How can a small binder grip a surface where greasy and charged side chains lie side by side? The target, a DUF1564 family protein from Leptospira, presents helices and a neighboring loop that mix leucines with aspartates and basic residues. A binder must cover the nonpolar patches without leaving buried polar groups unpartnered. All structures and binding effects described here come from calculation, and none has been measured.

The target sequence, possibly one domain of the protein: MEEKFVQYLIRKKVLRRIDLRVSSDLSLLWDFAVRKTGDPKFLYSHLLQSYRIRKVGGRLSQWEFRKFARNDSRKRICVDFRDYWESACLAYGHGTSVSGFMNALLELEKDRLSRPSALFGLDRVA

The starting binder, a nanobody: QVQLVETGGGLVQPGGSLRLSCTASGFSFSLFYVTWYRQAPGKQRELVAVINSDGDRTNYTDSVRGRFTISRDNTKNMVYLQMNSLKPEDTAVYYCNVYALDSWGQGTQVTVSS

In silico complex, binder last:
């Protein structure tokens, strides 16, 4: 996407450019998931959809949200403007930063995001 | 920086057992599916076993089901393959793999021979 078209969409409140902190242990999963979904804004939207569909608010009430060190990955991304607003409101309601909230959603979705597409019948309880 | 190392291979008689280990460095296994593959001489690499990130879901190719057990210890950043009732057709180089990272180790040779 051409940079000047991206700037236009930001001015029209379609996209928002953000710095998302991703903890070092989750950074590889984030990068793989972006590759799988095609773009950071699609991953971001997917994670918010998983929050709504799987109703994980109760699980997050006792969640230990991550703190970010100076050396943790910083992902400069463009996301849907409404998704950013939703994530900011949800993060506030859970007493955490947007980055803390999105890292929690990423961790909760890890198996669905990392599952090999050619995997055969992985429904057994070990 | 991402490295996988398989250990525990060797020579064993039919009916014997071996335990393979896979150690990761440069990342944490705890977020990823891990898969064991094997490749016999002149054959294509084939899937053997798979385990999800928490270790509570596994699956196996039919030829090893009931004989092999995949497990993991996320606190030690390790994945294991317990191989029991070994047969000559299990002879192969065994590899651990993290699909999401397209990461492979050097492999460990398992030879089942009388």
């Amino acid at each position: 996407m051409e940079e000047k078209f991206v700037q236009y969409l930001i001015r029209k409140k379609v996209l928002r450019r953000i710095d998302l902190r991703v903890s070092s242990d989750l950074s590889l999963l984030w990068d793989f998931a972006v590759r799988k979904t095609g773009d950071p804004k699609f991953l971001y939207s997917h994670l918010l959809q998983s929050y709504r569909i799987r109703k994980v608010g109760g699980r997050l009430s006792q969640w230990e949200f991550r703190k970010f060190a100076r050396n943790d990955s910083r992902k400069r991304i463009c996301v849907d403007f409404r998704d950013y607003w939703e994530s900011a409101c949800l993060a506030y309601g859970h007493g955490t930063s947007v980055s803390g909230f999105m890292n929690a959603l990423l961790e909760l979705e890890k198996d669905r995001l990392s599952r090999p597409s050619a995997l055969f019948g992985l429904d057994r309880v070990a | 920086q991402v490295q996988l190392v398989e250990t525990g291979g060797g020579l064993v008689q039919p009916g014997g057992s071996l335990r393979l280990s896979c150690t990761a460095s440069g990342f944490s296994f705890s977020l990823f599916y891990v898969t064991w593959y094997r490749q016999a001489p002149g054959k294509q690499r084939e899937l053997v076993a798979v385990i999800n990130s928490d270790g509570d879901r596994t699956n196996y190719t039919d030829s090893v089901r009931g004989r092999f057990t995949i497990s993991r210890d996320n606190t030690k950043n390790m994945v294991y393959l317990q191989m029991n009732s070994l047969k000559p057709e299990d002879t192969a180089v065994y590899y651990c793999n993290v699909y999401a990272l397209d990461s492979w180790g050097q492999g460990t040779q398992v030879t089942v021979s009388s």

Numbering runs sequentially along each chain, without an antibody scheme. The starting design is the current lead until a variant outranks it.

Q: What happens in the first trial, which combines F32V and Y33F in CDR1 with Y99W in CDR3?

A: Predicted affinity decreases sharply, and no reliable complex emerges. In the current lead, binder Phe32 rests on target Leu28 and Leu29, binder Tyr33 on target Asp111 and Ser114 through Pro116, and binder Tyr99 on that same proline. Shrinking one side chain, removing a hydroxyl and enlarging a ring could each disturb this fit.

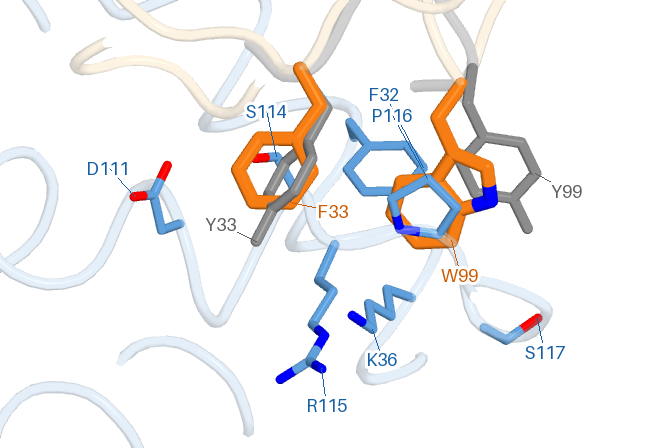
Y33F and Y99W overlaid on the earlier pose near target Asp111 and Pro116, with old side chains gray, new ones orange and target residues blue. Dashes in these pictures mark polar contacts in a single prediction; the text goes by what most predictions agree on, which may be fewer bonds.

Q: How does Y33N fare together with R57N in CDR2?

A: The modelled interaction gets weaker. Binder Asn33 hydrogen-bonds to target Asp111 and Ser114 but gives up the tyrosine's contact with target Arg115 and Pro116. Binder Asn57 engages target Leu122, whereas the arginine only grazed the target. The new polar bonds apparently fail to repay the lost ring.

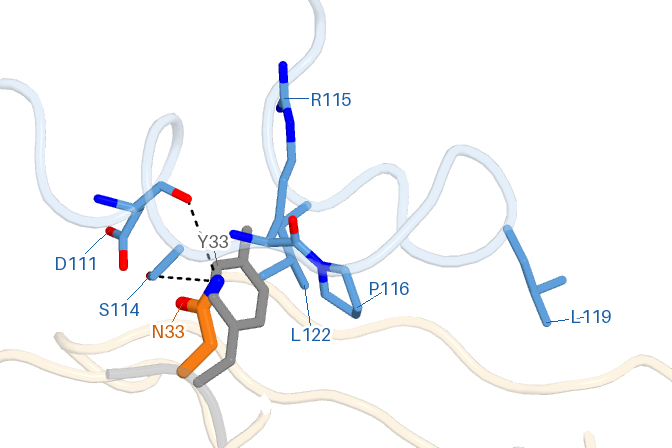
Y33N beside target Asp111, Ser114, Pro116 and Leu122.

Q: What follows from S53P and D54R, both in CDR2?

A: The calculation strongly disfavors them and finds no dependable pose. Binder Ser53 hydrogen-bonds to target Asp111 through both side chain and backbone, while binder Asp54 forms a salt bridge with target Lys110. Proline cannot donate such bonds, and arginine would face a like charge, so either could be responsible.

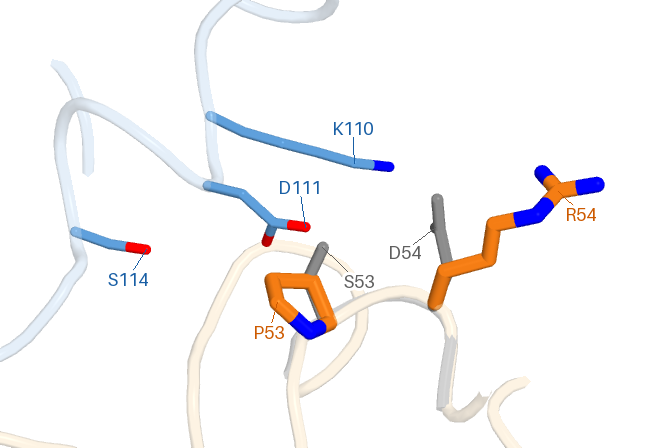
S53P and D54R overlaid on the earlier pose, near target Lys110 and Asp111.

Q: What about S53T with N59Y, in the same loop?

A: This variant ranks higher and becomes the current lead. Binder Thr53 keeps the serine's hydrogen bonds while fitting more closely against target Asp111. Binder Tyr59 trades a hydrogen bond to the target's Gly121 backbone for contact with target Leu119, Leu122, Asp123 and Arg124. Binder Tyr33 also gains a hydrogen bond to target Asp111. Broader coverage with the polar anchors intact probably helps.

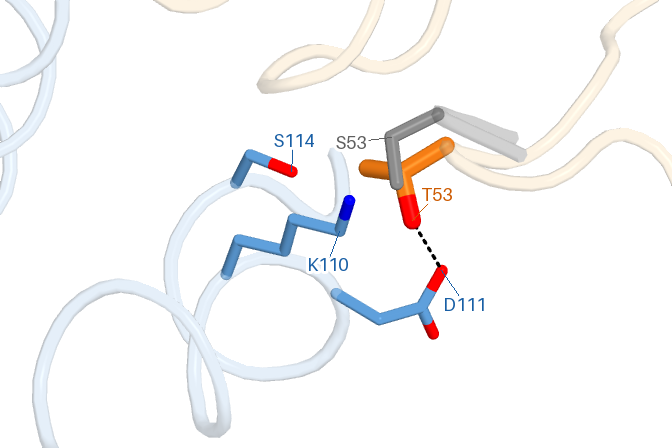
S53T with target Lys110, Asp111 and Ser114.

Q: Where do S30D in CDR1 and T58G in CDR2 take the design?

A: It ranks far lower, without a trustworthy complex. Binder Ser30 bonds to target Lys110 through its backbone, and binder Thr58 only brushes target Arg124 and Ala126. These contacts do not explain so large a drop.

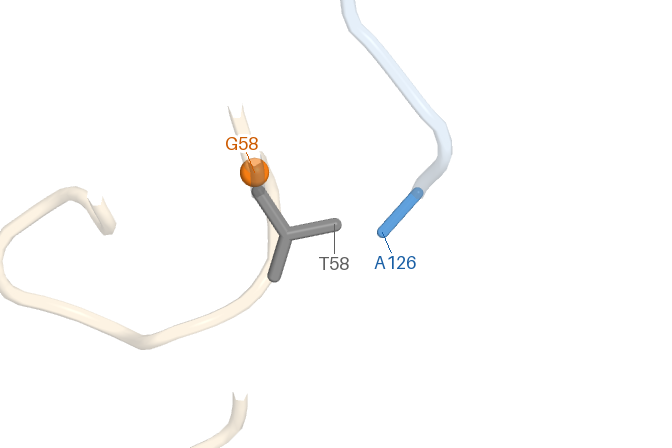
T58G near target Ala126.

Q: What is the effect of L31W and T35M in CDR1?

A: The result is expected to be a weaker binder. Binder Trp31 keeps the leucine's contact with target Leu26 and Lys110, reaches target Leu29 and Glu107, and hydrogen-bonds to target Asp25. Binder Met35 just reaches target Pro116. However, hydrogen bonds from binder residues 30, 31 and 52 to target Lys110, Ser114 and Asp111 disappear, perhaps outweighing the gains.

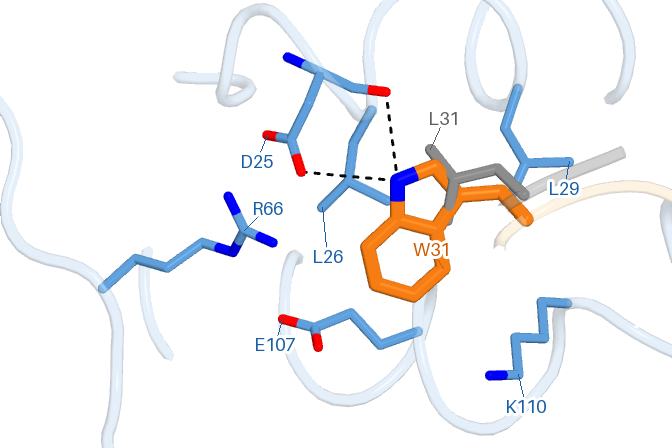
L31W among target Asp25, Leu26, Leu29, Glu107 and Lys110.

Q: How does a trial of S30W, V50L and D54W turn out?

A: The calculation heavily disfavors it and cannot place the binder with confidence. Tryptophan at binder position 54 cannot keep the salt bridge to target Lys110. The extra bulk at position 30, also near that lysine, and at CDR2 position 50, against target Leu119, may cause crowding.

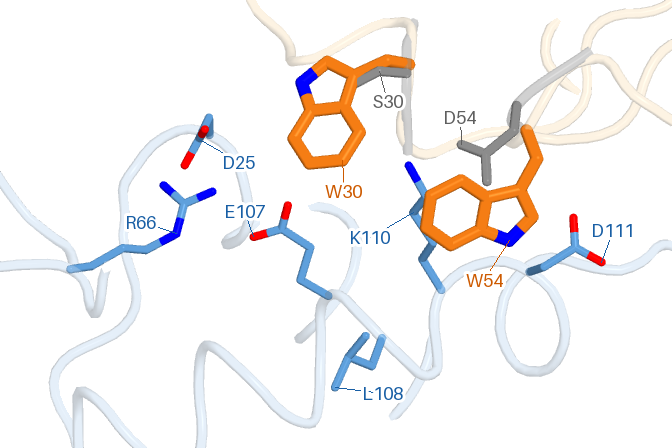
S30W and D54W near target Glu107, Lys110 and Asp111.

Q: What comes of pairing T35M with A100P in CDR3?

A: Predicted affinity decreases. Binder Met35 again skims target Pro116, and binder Pro100 meets target Phe32 as alanine did. Yet binder Leu101 leaves target Leu28, and binder Leu31 loses its backbone bond to target Ser114. Proline's rigid backbone may reshape CDR3.

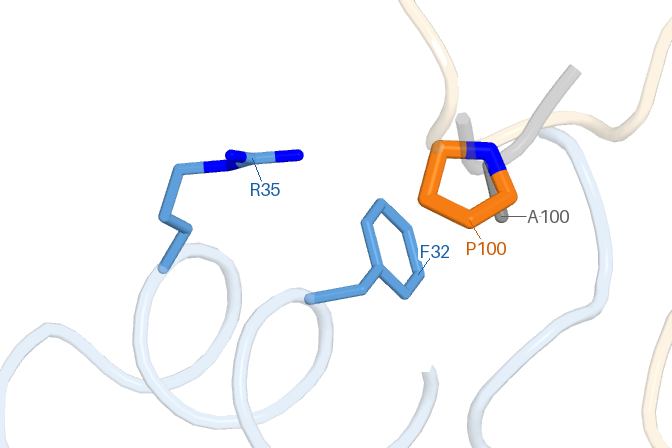
A100P beside target Phe32 and Arg35.

Q: And if A100P comes with the adjacent replacement L101N?

A: The variant ranks lower. Binder Asn101 lies against target Phe32, whereas the leucine covered target Leu28. Some contacts appear elsewhere, but binder Asn52 loses its hydrogen bond to target Asp111, and binder Asp54 its salt bridge to target Lys110, suggesting a shift across the interface.

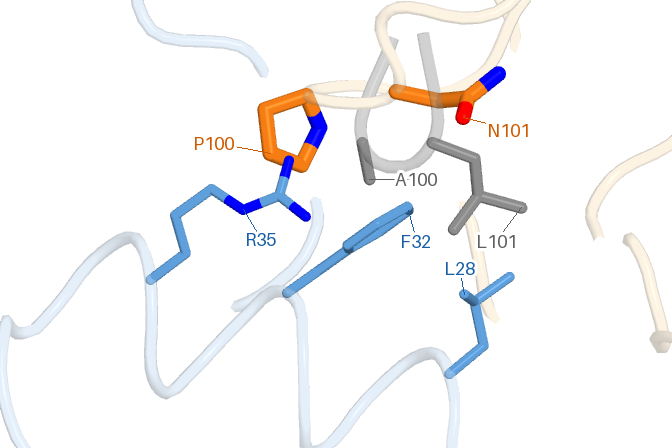
A100P and L101N with target Leu28, Phe32 and Arg35.

Q: What do S30K and Y33I do to CDR1?

A: The modelled interaction gets much weaker. Binder Ile33 retains most of the tyrosine's neighbors but cannot reproduce its hydrogen bonds to target Asp111 and Arg115. Binder Lys30 loses the backbone bond to target Lys110, and binder Phe27 slips off target Leu28. Nonpolar bulk alone seems a poor substitute for tyrosine.

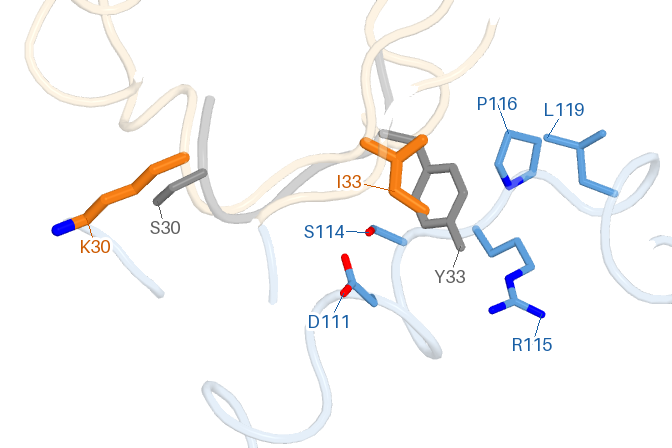
Y33I and S30K, with target Asp111, Ser114, Arg115 and Pro116 drawn.

Q: How do S30R, L31W and D54E perform together?

A: The calculation favors them, making this the current lead. Binder Trp31 spreads from target Asp25, Leu26 and Leu29 to Glu107 and Lys110, and this time keeps its backbone bond to target Ser114. Binder Glu54 preserves the salt bridge and lies along target Lys110, which binder Arg30 hardly contacts. Tryptophan plausibly helps when the surrounding bonds survive, though no replacement is isolated here.

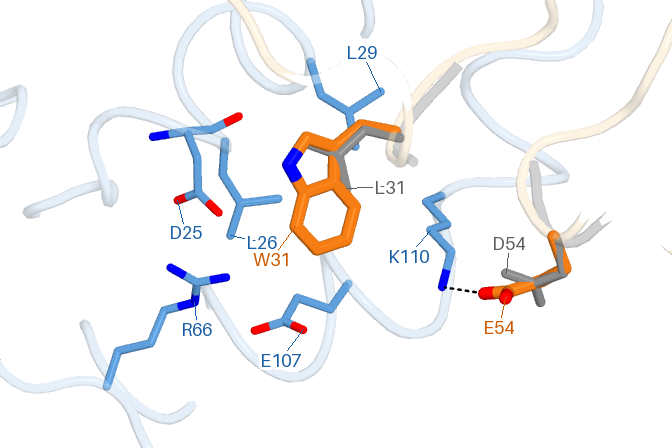
L31W and D54E near target Asp25, Leu26, Leu29 and Lys110.

Q: What results from E54M and A100G?

A: A far weaker binder is expected, and its position is uncertain. Methionine lacks the charge that pairs binder Glu54 with target Lys110. Glycine removes the methyl group that binder Ala100 sets against target Phe32, and may loosen a backbone that bonds to target Arg35.

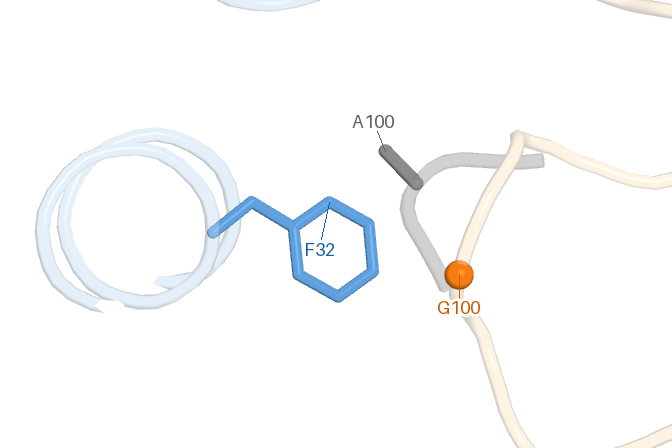
A100G next to target Phe32.

Q: What if A100G is combined with W31Q?

A: Predicted affinity falls steeply, with no convincing pose. Glutamine can hydrogen-bond but lacks the broad ring that binder Trp31 lays over target Leu26 and Leu29. Since the glycine comes too, the loss cannot be assigned to position 31 alone.

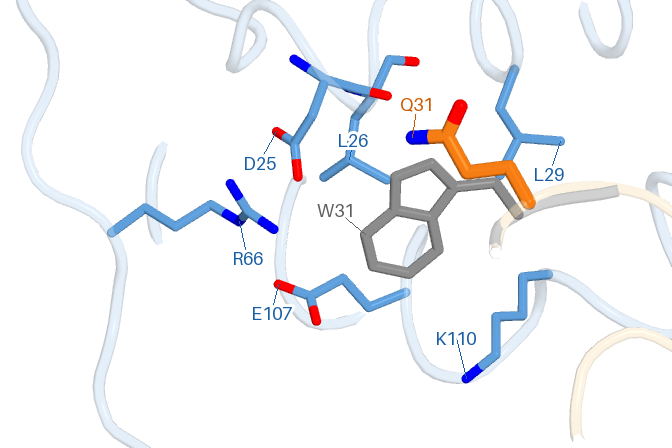
W31Q overlaid on the earlier pose, among target Asp25, Leu26, Leu29 and Lys110.

Q: How does T35M fare alongside E54D?

A: The modelled interaction gets stronger, and both replacements enter the current lead. Binder Met35 now settles against target Pro116, where threonine made no lasting contact. Binder Asp54 keeps the salt bridge to target Lys110, although binder Ala100 loses its bond to target Arg35. Methionine only grazed the proline in earlier, lower-ranking variants, so any benefit probably depends on its surroundings.

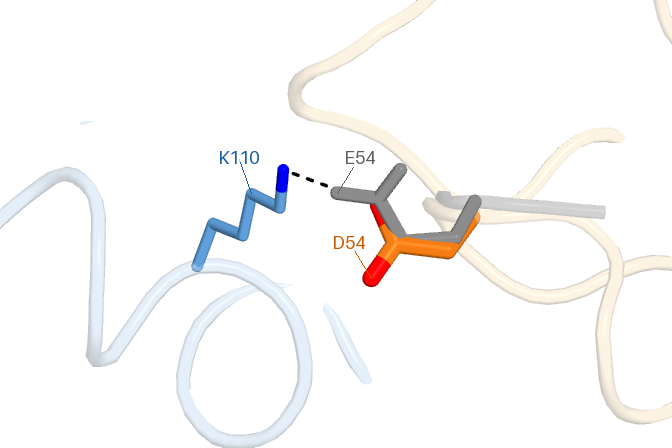
E54D facing target Lys110.

Q: What happens with V50T and A100P?

A: The design ranks far lower. Binder Val50 nestles against target Leu119 and Leu122, while the similarly sized but polar threonine holds neither. Binder Pro100 still meets target Phe32, but binder Leu101 again leaves target Leu28, and binder Trp31 loses its bond to target Ser114. Both nonpolar patches appear to suffer.

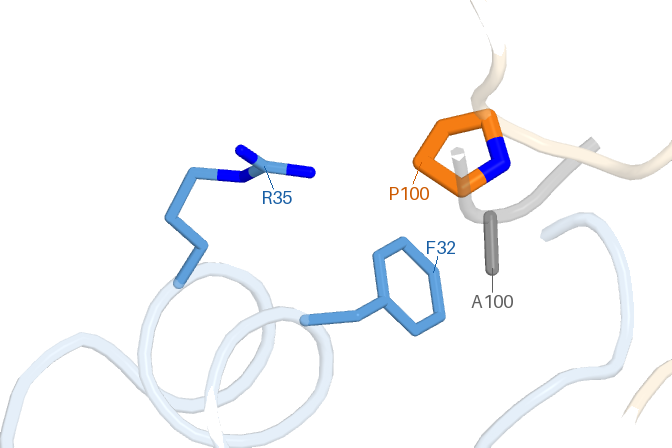
A100P near target Phe32 and Arg35.

Q: What do the reversions W31L, M35T and Y59N bring?

A: The calculation disfavors them. Binder Leu31 gives up target Asp25 and Glu107, binder Thr35 loses target Pro116, and binder Asn59 loses target Leu119 while bonding to the target's Arg124 backbone. Binder Arg30 gains salt bridges to target Asp25 and Glu107, but these apparently cannot replace the larger side chains.

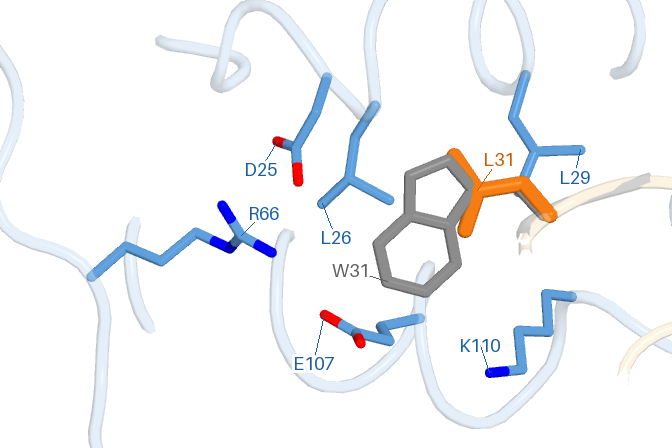
W31L among target Asp25, Leu26, Leu29 and Glu107.

The best design overall carries S30R, L31W, T35M, S53T and N59Y. It has a confidently modelled interface and is expected to be a much stronger binder than the start.

Its sequence: QVQLVETGGGLVQPGGSLRLSCTASGFSFRWFYVMWYRQAPGKQRELVAVINTDGDRTYYTDSVRGRFTISRDNTKNMVYLQMNSLKPEDTAVYYCNVYALDSWGQGTQVTVSS

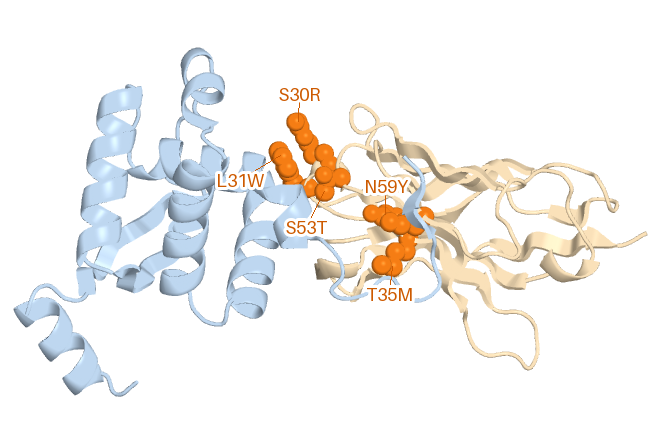
The final complex, with the target pale blue, the binder pale orange and side chains differing from the start as orange spheres.

For this target, the predictions favor nonpolar cover around preserved polar anchors. On the helical patch, that means binder Trp31 over target Leu26 and Leu29, binder Phe27, Phe32 and Leu101 around target Leu28, and binder Ala100 against target Phe32. Along the loop, it means binder Met35 and Tyr99 at target Pro116, with binder Val50 and Tyr59 on target Leu119 and Leu122. Between them, target Asp111 takes hydrogen bonds from binder Tyr33, Asn52 and Thr53, and target Lys110 pairs with an acidic side chain at binder position 54.

The predictions disfavor variants that remove that acid, replace binder Tyr33, or put proline or glycine at binder position 100. Since every trial combines replacements, these preferences remain inferences, but they suggest adding bulk only where the existing hydrogen bonds can largely survive.